A glutamine at the end of a helix stood out in the binding site of this target, a contact-dependent growth inhibition system immunity protein from Lacrimispora. Both CDR1 and CDR2 of the starting nanobody converged on it, making hydrogen bonds to its backbone and side chain.

Target sequence: MDENKTIRVIYKLDYDKSNLNSGLVNWYNHLLDKKVDELDVVDVSKMIRQDILKEVAIDRAIDLFLSNPFDGEMQDGDLLTLLISINSNLIKNRKKCEDLSNAITELESSYLNFDWPDNQSKVLFKENLITFKQNINS

Starting nanobody: EVQLVESGGGLVQPGGSLRLSCAASGYTSSINATGWYRQAPGKGREFVAAIDRDDDTDYADSVKGRFTISRDNSKNTVYLQMNSLRAEDTAVYYCAALRLSGGPYAYWGQGTQVTVSS

Predicted complex (target, then binder):
Amino acid sequence: MDENKTIRVIYKLDYDKSNLNSGLVNWYNHLLDKKVDELDVVDVSKMIRQDILKEVAIDRAIDLFLSNPFDGEMQDGDLLTLLISINSNLIKNRKKCEDLSNAITELESSYLNFDWPDNQSKVLFKENLITFKQNINS
Amino acid sequence: EVQLVESGGGLVQPGGSLRLSCAASGYTSSINATGWYRQAPGKGREFVAAIDRDDDTDYADSVKGRFTISRDNSKNTVYLQMNSLRAEDTAVYYCAALRLSGGPYAYWGQGTQVTVSS
Repeated sequence: MDENKTIRVIYKLDYDKSNLNSGLVNWYNHLLDKKVDELDVVDVSKMIRQDILKEVAIDRAIDLFLSNPFDGEMQDGDLLTLLISINSNLIKNRKKCEDLSNAITELESSYLNFDWPDNQSKVLFKENLITFKQNINS
Repeated sequence: EVQLVESGGGLVQPGGSLRLSCAASGYTSSINATGWYRQAPGKGREFVAAIDRDDDTDYADSVKGRFTISRDNSKNTVYLQMNSLRAEDTAVYYCAALRLSGGPYAYWGQGTQVTVSS
């Protein structure tokens, strides 16, 4: 029952009624009709940049990373780039921190098996894994 | 609480230019978008332009190509550069700020008069 509720219902939010006629407002009103597990990588990236339900977006971004570490808003690996940009003390779930640490340890070797579009993307992903591991272990 | 103060209005000839400023003060850290609206005598308020935190912009069709919205985060100020002004641009121009974090809230300035005299 609660897991089937929309963001609007769970967080007791209202649609924007201003009719500001902007893409941001239209996206926000559509976002409110989604369930948390329907938030994709584009949604969570925008939520974090716009500071809209940022803690919800970070928690969902972790689940998306654990499901597909190579996911991205614009290009493969952008989700990891997003996660290293946030303050690690905002990752409040200790179980997810453990899952992240285990996933990163496995990825340190397995990332080479992904079909990277170029070597620069592959090198950047590895560097970001190292950074993320340091962030979550500090 | 957010306070918005518009400035830069005035009297200008057709074809002229003005730059409006909207300075924000108070709790400004989670403003998601700032926009300009205008109201001519005897008419309803209409959207002019808006800019969000990602610098994405929107314009009313009537002002595209003539007006440019921009932001200076170091001054908490949003600007509306108005070029090629026409008599129909005569209105009170209002700044509005929208906060979406935790739910939509809108803040309005008091307005600044723009008069384009033929």

All structures and outcomes here came from computed predictions of the interface, with no affinity measured. Numbering is sequential along each chain and follows no antibody scheme.

That glutamine, target Gln50, met binder Asn32, Arg53 and Asp54, and Asp54 also formed a salt bridge with target Arg49. Elsewhere, binder Tyr37, Phe47 and Leu98 gathered around target Leu20, while binder Leu100 lay against target Leu24, Tyr28 and Ile52. Each variant was made from the running best and compared with it.

## Variant 1: Asn32Leu

With Asn32Leu in CDR1, the modelled interface deteriorated sharply. Asn32 had hydrogen-bonded to the backbone of target Gln50, and the variant could not be placed reliably on the target. Leucine is close to asparagine in size but has no side-chain amide, so the missing bond was a plausible cause. The starting design remained the running best.

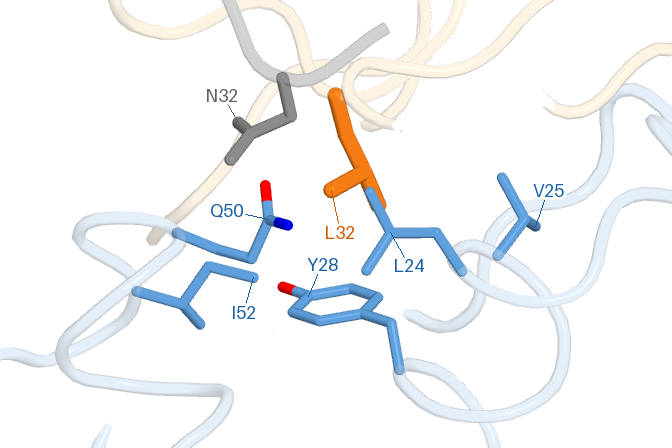
Asn32Leu near target Leu24, Gln50 and Ile52, with the old side chain in gray, the new one in orange and target residues in blue. The close-ups each come from a single predicted structure, whose polar contacts are dashed; the discussion ignores those that don't recur across predictions.

## Variant 2: Ala33Asp

Ala33Asp, also in CDR1, improved the modelled interface and became the running best. Alanine had only grazed target Leu24. Aspartate rested against it and hydrogen-bonded to target Ser22, while binder Pro104 gained contact with target Tyr28. The longer side chain appeared to bridge a gap that a methyl group had left open.

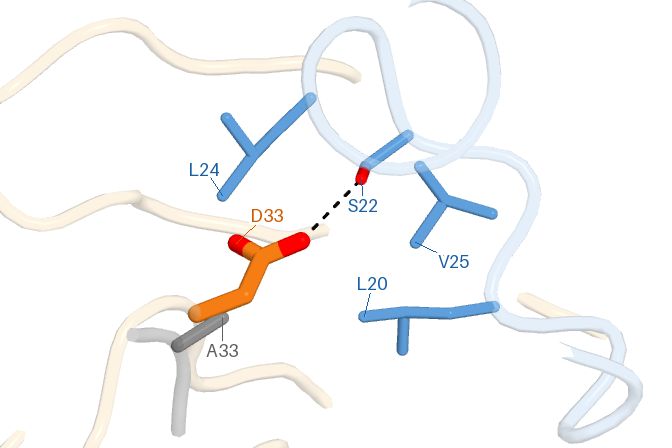
Ala33Asp beside target Leu20, Ser22, Leu24 and Val25.

## Variant 3: Leu98Asn

The CDR3 mutation Leu98Asn made the nanobody far less likely to bind, by the model, and was dropped. Leu98 had touched target Asp16 and Leu20, but no dependable arrangement emerged with asparagine. A polar amide was probably a poor replacement for a hydrocarbon beside the target's leucine.

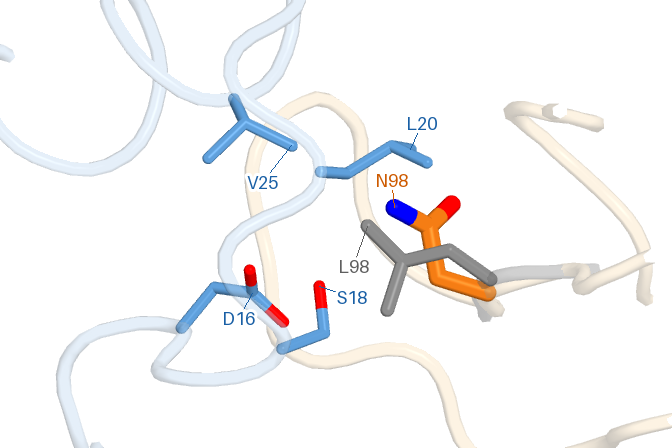
Leu98Asn laid onto the earlier design's pose, near target Asp16, Ser18 and Leu20.

## Variant 4: Arg53Glu/Ser101Gly

Arg53Glu/Ser101Gly, spanning CDR2 and CDR3, caused a large deterioration in the modelled interface. Arg53 had bonded to the backbone of target Gln50, and Ser101 to that of target Asp51. The variant's position on the target was uncertain. Glutamate may have been repelled by Asp51, and glycine removed a hydroxyl and may have loosened the loop, but the effects could not be separated. Neither mutation was kept.

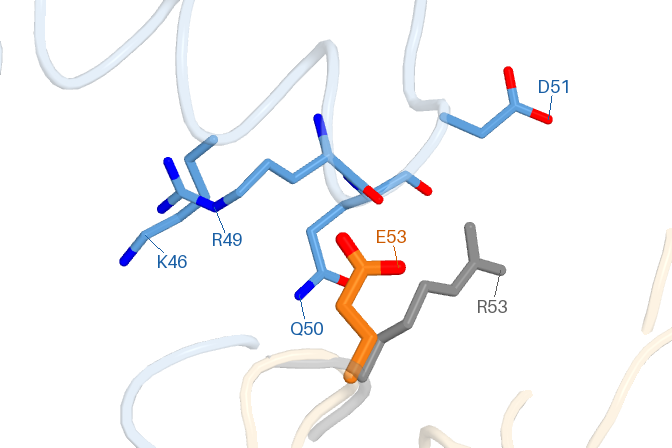
Arg53Glu superimposed on the earlier design's pose, with target Arg49, Gln50 and Asp51.

## Variant 5: Pro104Tyr

By the model, binding became much less likely with Pro104Tyr in CDR3. Proline had lain against target Asp14, Asp16 and Tyr28, and the tyrosine variant yielded no trustworthy complex. Exchanging a compact ring that restrains the backbone for a bulky aromatic may have unsettled the loop in this sequence. Variant 2 stayed the running best.

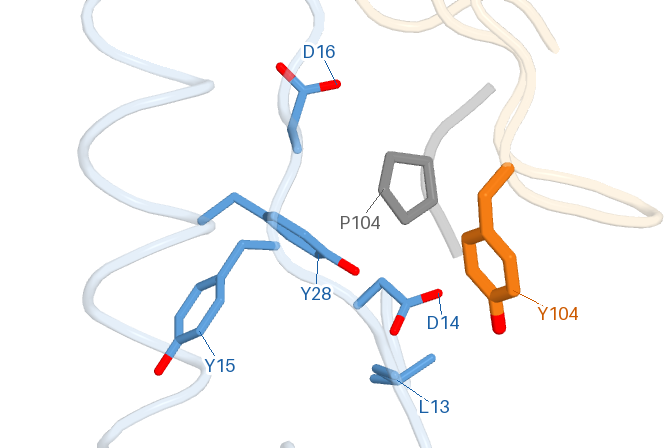
Pro104Tyr laid onto the earlier design's pose, beside target Asp14, Asp16 and Tyr28.

## Variant 6: Asp54Glu/Leu100Ile

Asp54Glu/Leu100Ile left the modelled interface about level and was not carried forward. In CDR2, Glu54 preserved the salt bridge to target Arg49 and the hydrogen bond to Gln50. In CDR3, Ile100 met target Leu24, Tyr28 and Ile52, as leucine had. Binder Asp52 lost contact with target Leu24, and binder Pro104 with target Asp14. Both mutations conserved side-chain chemistry, which fitted the neutral result.

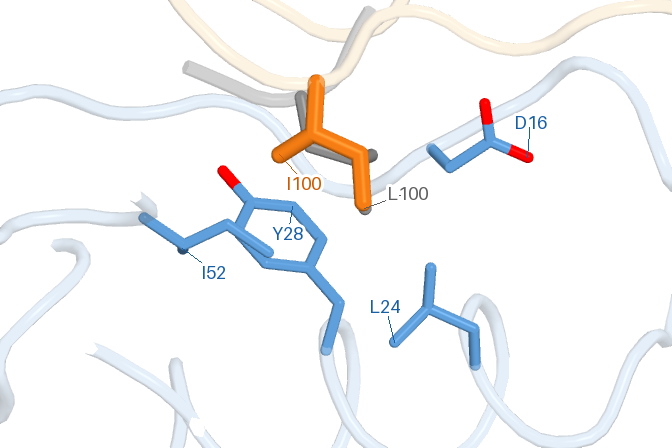
Leu100Ile among target Leu24, Tyr28 and Ile52.

## Variant 7: Leu98Met

The modelled interface deteriorated greatly with Leu98Met, which was discarded. No reliable complex showed whether methionine could take over leucine's contacts with target Asp16 and Leu20. Since methionine is also hydrophobic, but unbranched and more flexible, this CDR3 position seemed to depend on shape as well as nonpolar character.

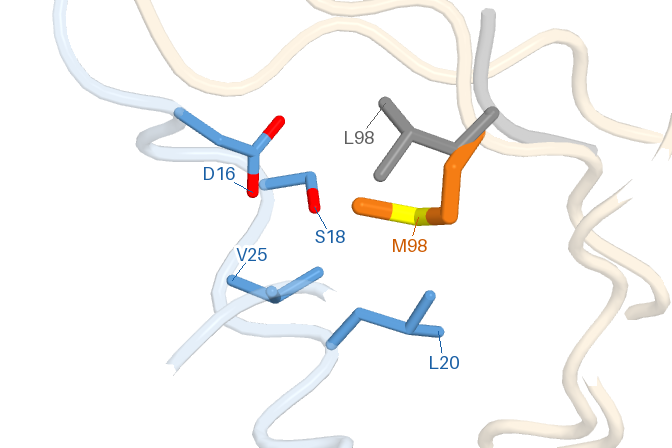
Leu98Met overlaid on the earlier design's pose, near target Asp16, Leu20 and Val25.

## Variant 8: Arg53Gln/Pro104Leu

With Arg53Gln/Pro104Leu, the nanobody was about as likely to bind as before, by the model. Gln53 stayed against target Gln50 but lacked arginine's bond to its backbone. Leu104 retained target Asp16 and traded Asp14 and Tyr28 for the nonpolar Leu20 and Val25. Neighbouring contacts shifted too, with binder Asn32 reaching target Ile52. Gains may have offset losses, or both mutations may have mattered little. The running best did not change.

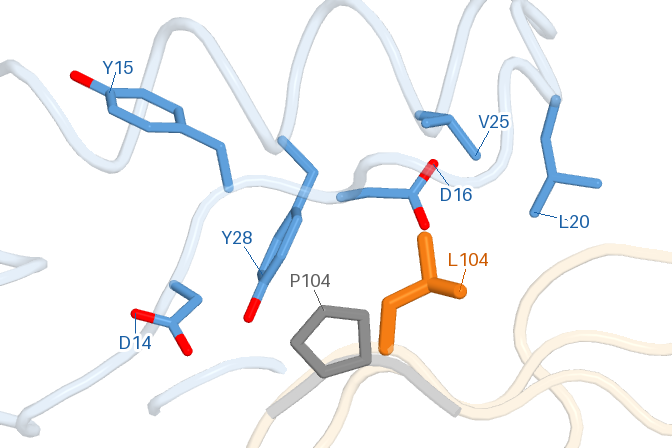
Pro104Leu with target Asp14, Asp16, Leu20, Val25 and Tyr28.

## Variant 9: Asp33Ile

Asp33Ile made no appreciable difference to the modelled interface, so Asp33 stayed. Isoleucine gave up the hydrogen bond to target Ser22, kept contact with Leu24 and added Leu20. Nonpolar packing could apparently stand in for the bond, suggesting that the earlier gain over alanine came from reaching the target and did not require a charge.

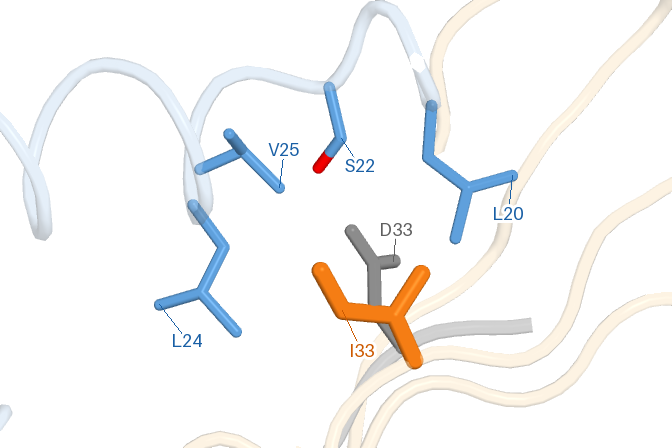
Asp33Ile next to target Leu20, Ser22 and Leu24.

## Variant 10: Asp52Glu/Gly103Glu

A steep deterioration of the modelled interface followed Asp52Glu/Gly103Glu, and the pair was set aside. Asp52 in CDR2 had rested on target Leu24, while Gly103 in CDR3 had only brushed target Leu13 and Tyr28. The variant found no convincing placement. A glycine can matter for the backbone angles it allows even when it touches little, though this pair did not isolate that effect.

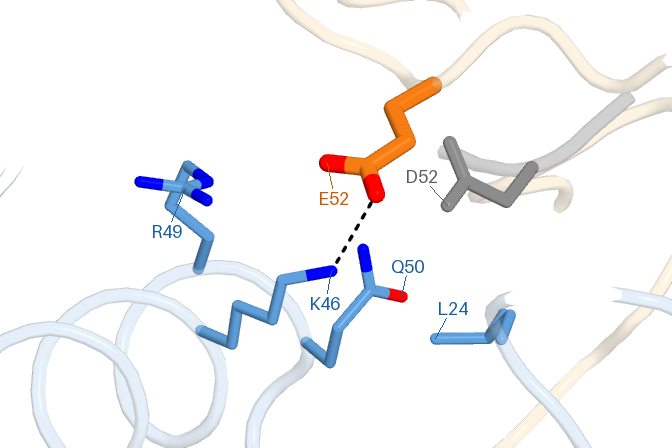
Asp52Glu near target Leu24, Lys46, Arg49 and Gln50.

## Variant 11: Asn32His

Asn32His left the nanobody far less likely to bind, by the model, and was not retained. In the running best, Asn32 bonded to both the backbone and the side chain of target Gln50. With histidine, the binding geometry was unresolved. Histidine can form hydrogen bonds, so this result, together with Asn32Leu, suggested a need for the small amide's particular geometry.

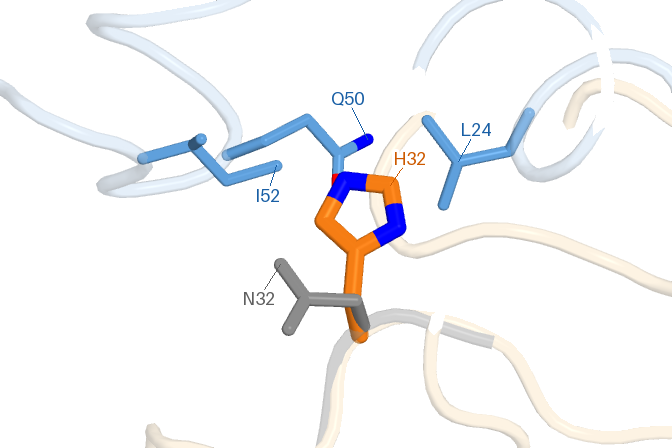
Asn32His laid onto the earlier design's pose, with target Leu24, Gln50 and Ile52.

## Variant 12: Leu98Gly

Under Leu98Gly the modelled interface deteriorated severely, and variant 2 held its place. The side chain that had met target Asp16 and Leu20 was gone, and no credible complex formed in the model. As asparagine and methionine had fared similarly, leucine's branched bulk may have supported both the packing and the shape of CDR3.

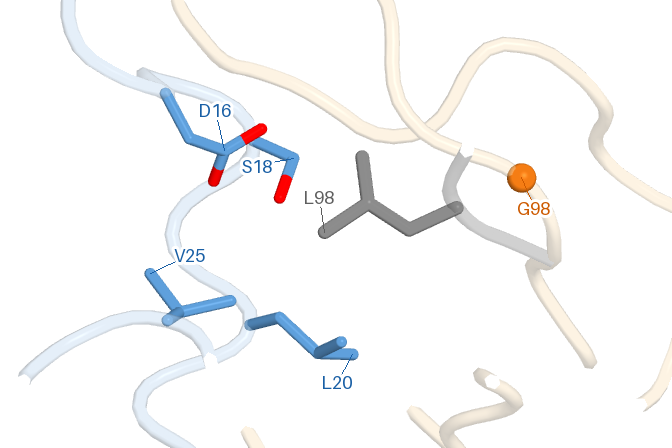
Leu98Gly superimposed on the earlier design's pose, near target Asp16, Ser18 and Leu20.

## Variant 13: Pro104Tyr/Ala106Leu

Pro104Tyr/Ala106Leu, both in CDR3, made binding more likely, by the model, and became the running best. Tyr104 lay against target Asp16 and hydrogen-bonded to it. Ala106 had scarcely reached target Ser18, whereas Leu106 settled on target Leu20. Meanwhile binder Leu98 lost contact with Leu20, and binder Tyr37 lost a bond to its backbone.

Pro104Tyr alone had been strongly unfavorable in the same background, so its effect depended on position 106. Leu106 may have anchored the loop in a way that accommodated the ring. Ala106Leu was not tried alone, which left the tyrosine's own contribution unknown.

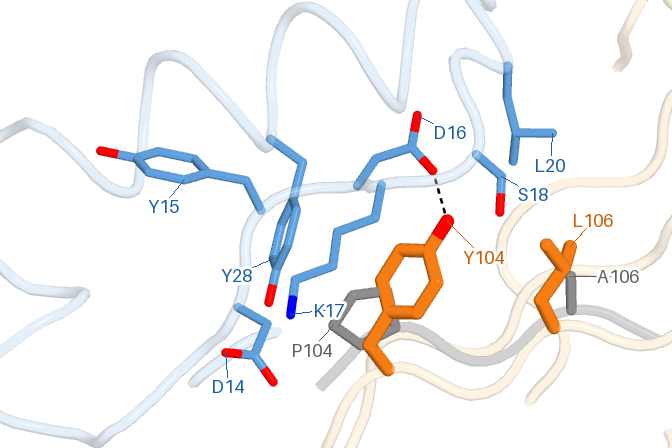
Pro104Tyr/Ala106Leu beside target Asp16, Ser18, Leu20 and Tyr28.

## Variant 14: Asp52Glu/Arg53Gln

The modelled interface held roughly steady with Asp52Glu/Arg53Gln in CDR2, and neither mutation was adopted. Glu52 kept aspartate's contacts with target Leu24 and Gln50 and added a salt bridge to target Lys46. Gln53 again touched Gln50 without the backbone bond, and binder Ser101 lost its bond to the backbone of target Asp51. The tolerance of Glu52 here cast suspicion on Gly103Glu in variant 10, although the backgrounds differed.

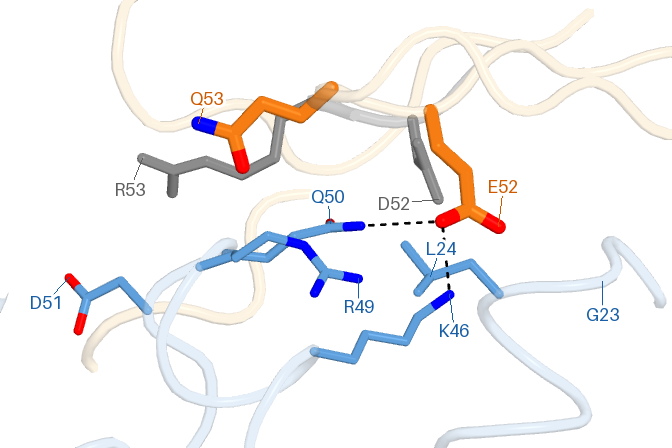
Asp52Glu/Arg53Gln with target Leu24, Lys46, Gln50 and Asp51.

## Variant 15: Ser101Trp/Tyr104Leu

Ser101Trp/Tyr104Leu in CDR3 was much less likely to bind, by the model, and was dropped. Ser101 had bonded to the backbone and side chain of target Asp51, whereas tryptophan lay against target Leu13, Ile52 and Leu53. Leu104 still touched target Asp16 but lacked tyrosine's hydrogen bond. The added nonpolar contact apparently did not repay the loss of hydroxyl bonds to the target's aspartates, though neither mutation could be blamed alone.

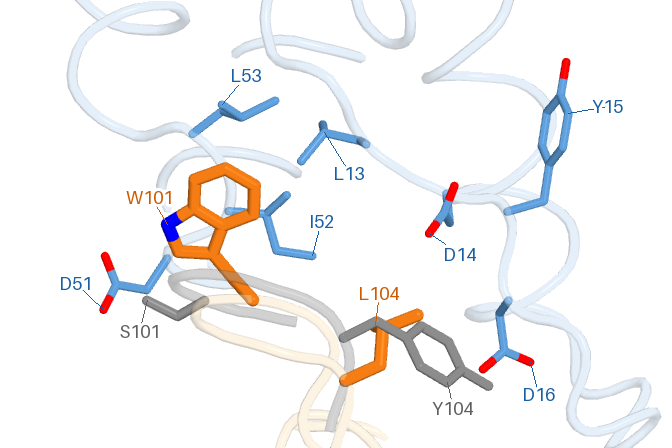
Ser101Trp/Tyr104Leu among target Leu13, Asp16, Asp51, Ile52 and Leu53.

## Variant 16: Leu100Ile

On its own, Leu100Ile improved the modelled interface and was carried into the running best. Ile100 kept contact with target Tyr28 and Ile52 but left Leu24, and binder Tyr104 now also rested on Tyr28. Branching nearer the backbone may have helped those rings meet, though the contacts did not settle the cause. The mutation had brought no gain in variant 6, where it came with Asp54Glu and CDR3 still held Pro104 and Ala106.

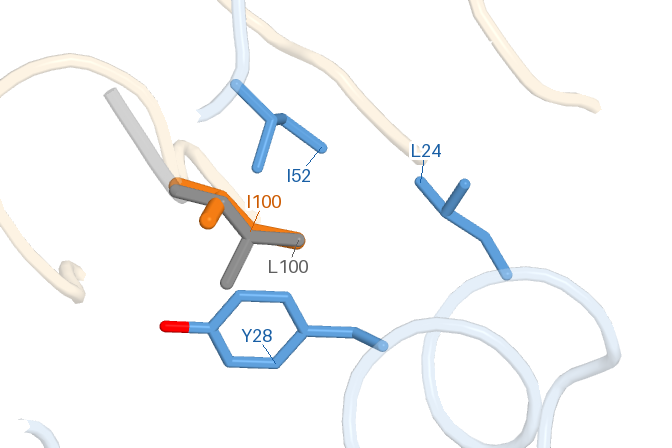
Leu100Ile near target Leu24, Tyr28 and Ile52.

## Variant 17: Arg53Thr

With Arg53Thr in CDR2 the modelled interface deteriorated, so arginine stayed. Threonine hydrogen-bonded to target Gln50 but lost arginine's packing and backbone bond there, and binder Asn32 lost its bond to the Gln50 side chain. New polar contacts, including a salt bridge from binder Asp52 to target Lys46, did not compensate. Glutamine had kept the packing in the neutral variants 8 and 14, so lying along Gln50 may have mattered more than the backbone bond.

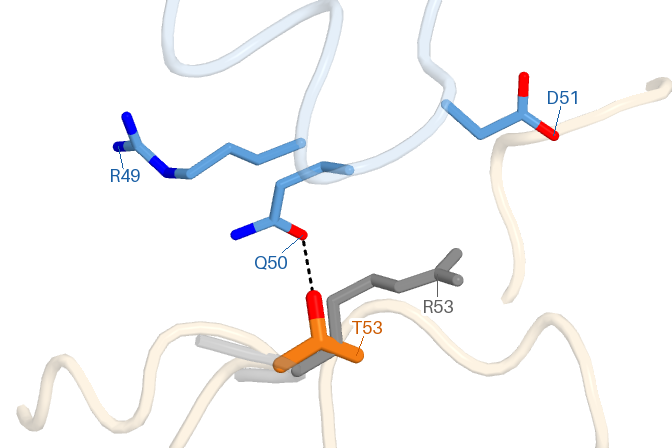
Arg53Thr beside target Arg49, Gln50 and Asp51.

## Variant 18: Ile100Trp

Ile100Trp in CDR3 made binding far less likely, by the model, and was rejected. Tryptophan still met target Tyr28 and Ile52, but binder Ser101 no longer rested against target Asp51, and binder Tyr104 lost its bond to target Asp16. The large indole probably displaced the surrounding loop, at a cost that a new salt bridge between binder Asp56 and target Lys46 did not cover.

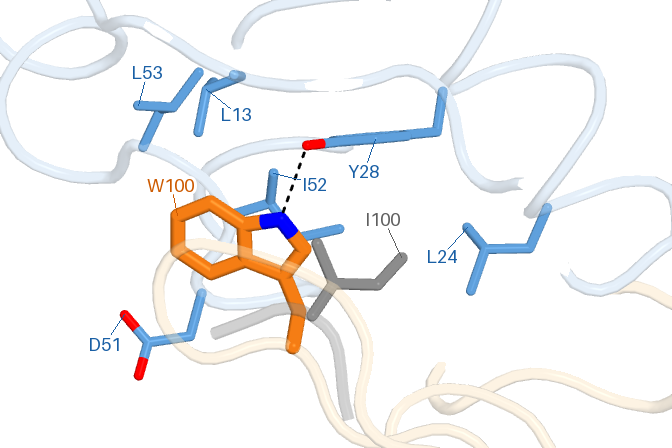
Ile100Trp with target Leu24, Tyr28, Asp51 and Ile52.

## The resulting design

The overall best was variant 16, carrying Ala33Asp/Leu100Ile/Pro104Tyr/Ala106Leu. Its interface was confidently predicted, and by the model it was far more likely to bind than the starting nanobody.

Final sequence: EVQLVESGGGLVQPGGSLRLSCAASGYTSSINDTGWYRQAPGKGREFVAAIDRDDDTDYADSVKGRFTISRDNSKNTVYLQMNSLRAEDTAVYYCAALRISGGYYLYWGQGTQVTVSS

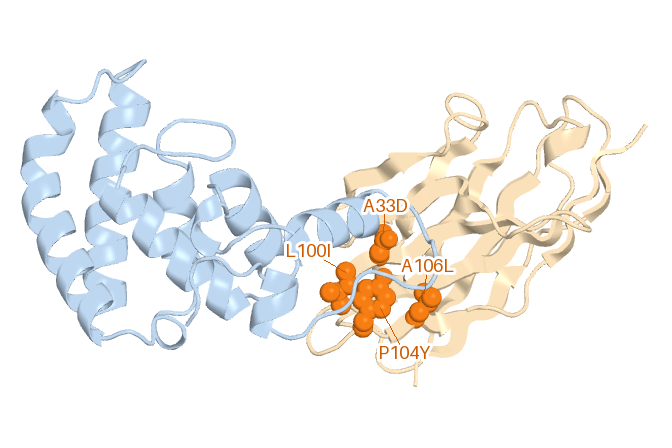
The whole final complex, with the target in pale blue, the binder in pale orange and the side chains that differ from the start as orange spheres.

## What the predictions favored

Around target Gln50, the predictions favored a closely fitted polar network: the small amide of binder Asn32, a long side chain such as arginine at 53, and acidic residues at 52 and 54, the latter paired with target Arg49. At binder position 33, either aspartate or isoleucine served to reach target Leu24.

In CDR3, they favored a medium, branched hydrophobe at 100 against target Tyr28 and Ile52, with the hydroxyls of binder Ser101 and Tyr104 facing target Asp51 and Asp16. Tyr104 was favored only alongside Leu106, which joined framework Tyr37 and Trp108 around target Leu20.

The predictions argued against replacing binder Asn32, or placing threonine at 53 or tryptophan at 100. Paired mutations that removed Ser101 or Gly103 also fared badly. So did every replacement of Leu98, although all were tried before Leu106 took over its contact with target Leu20.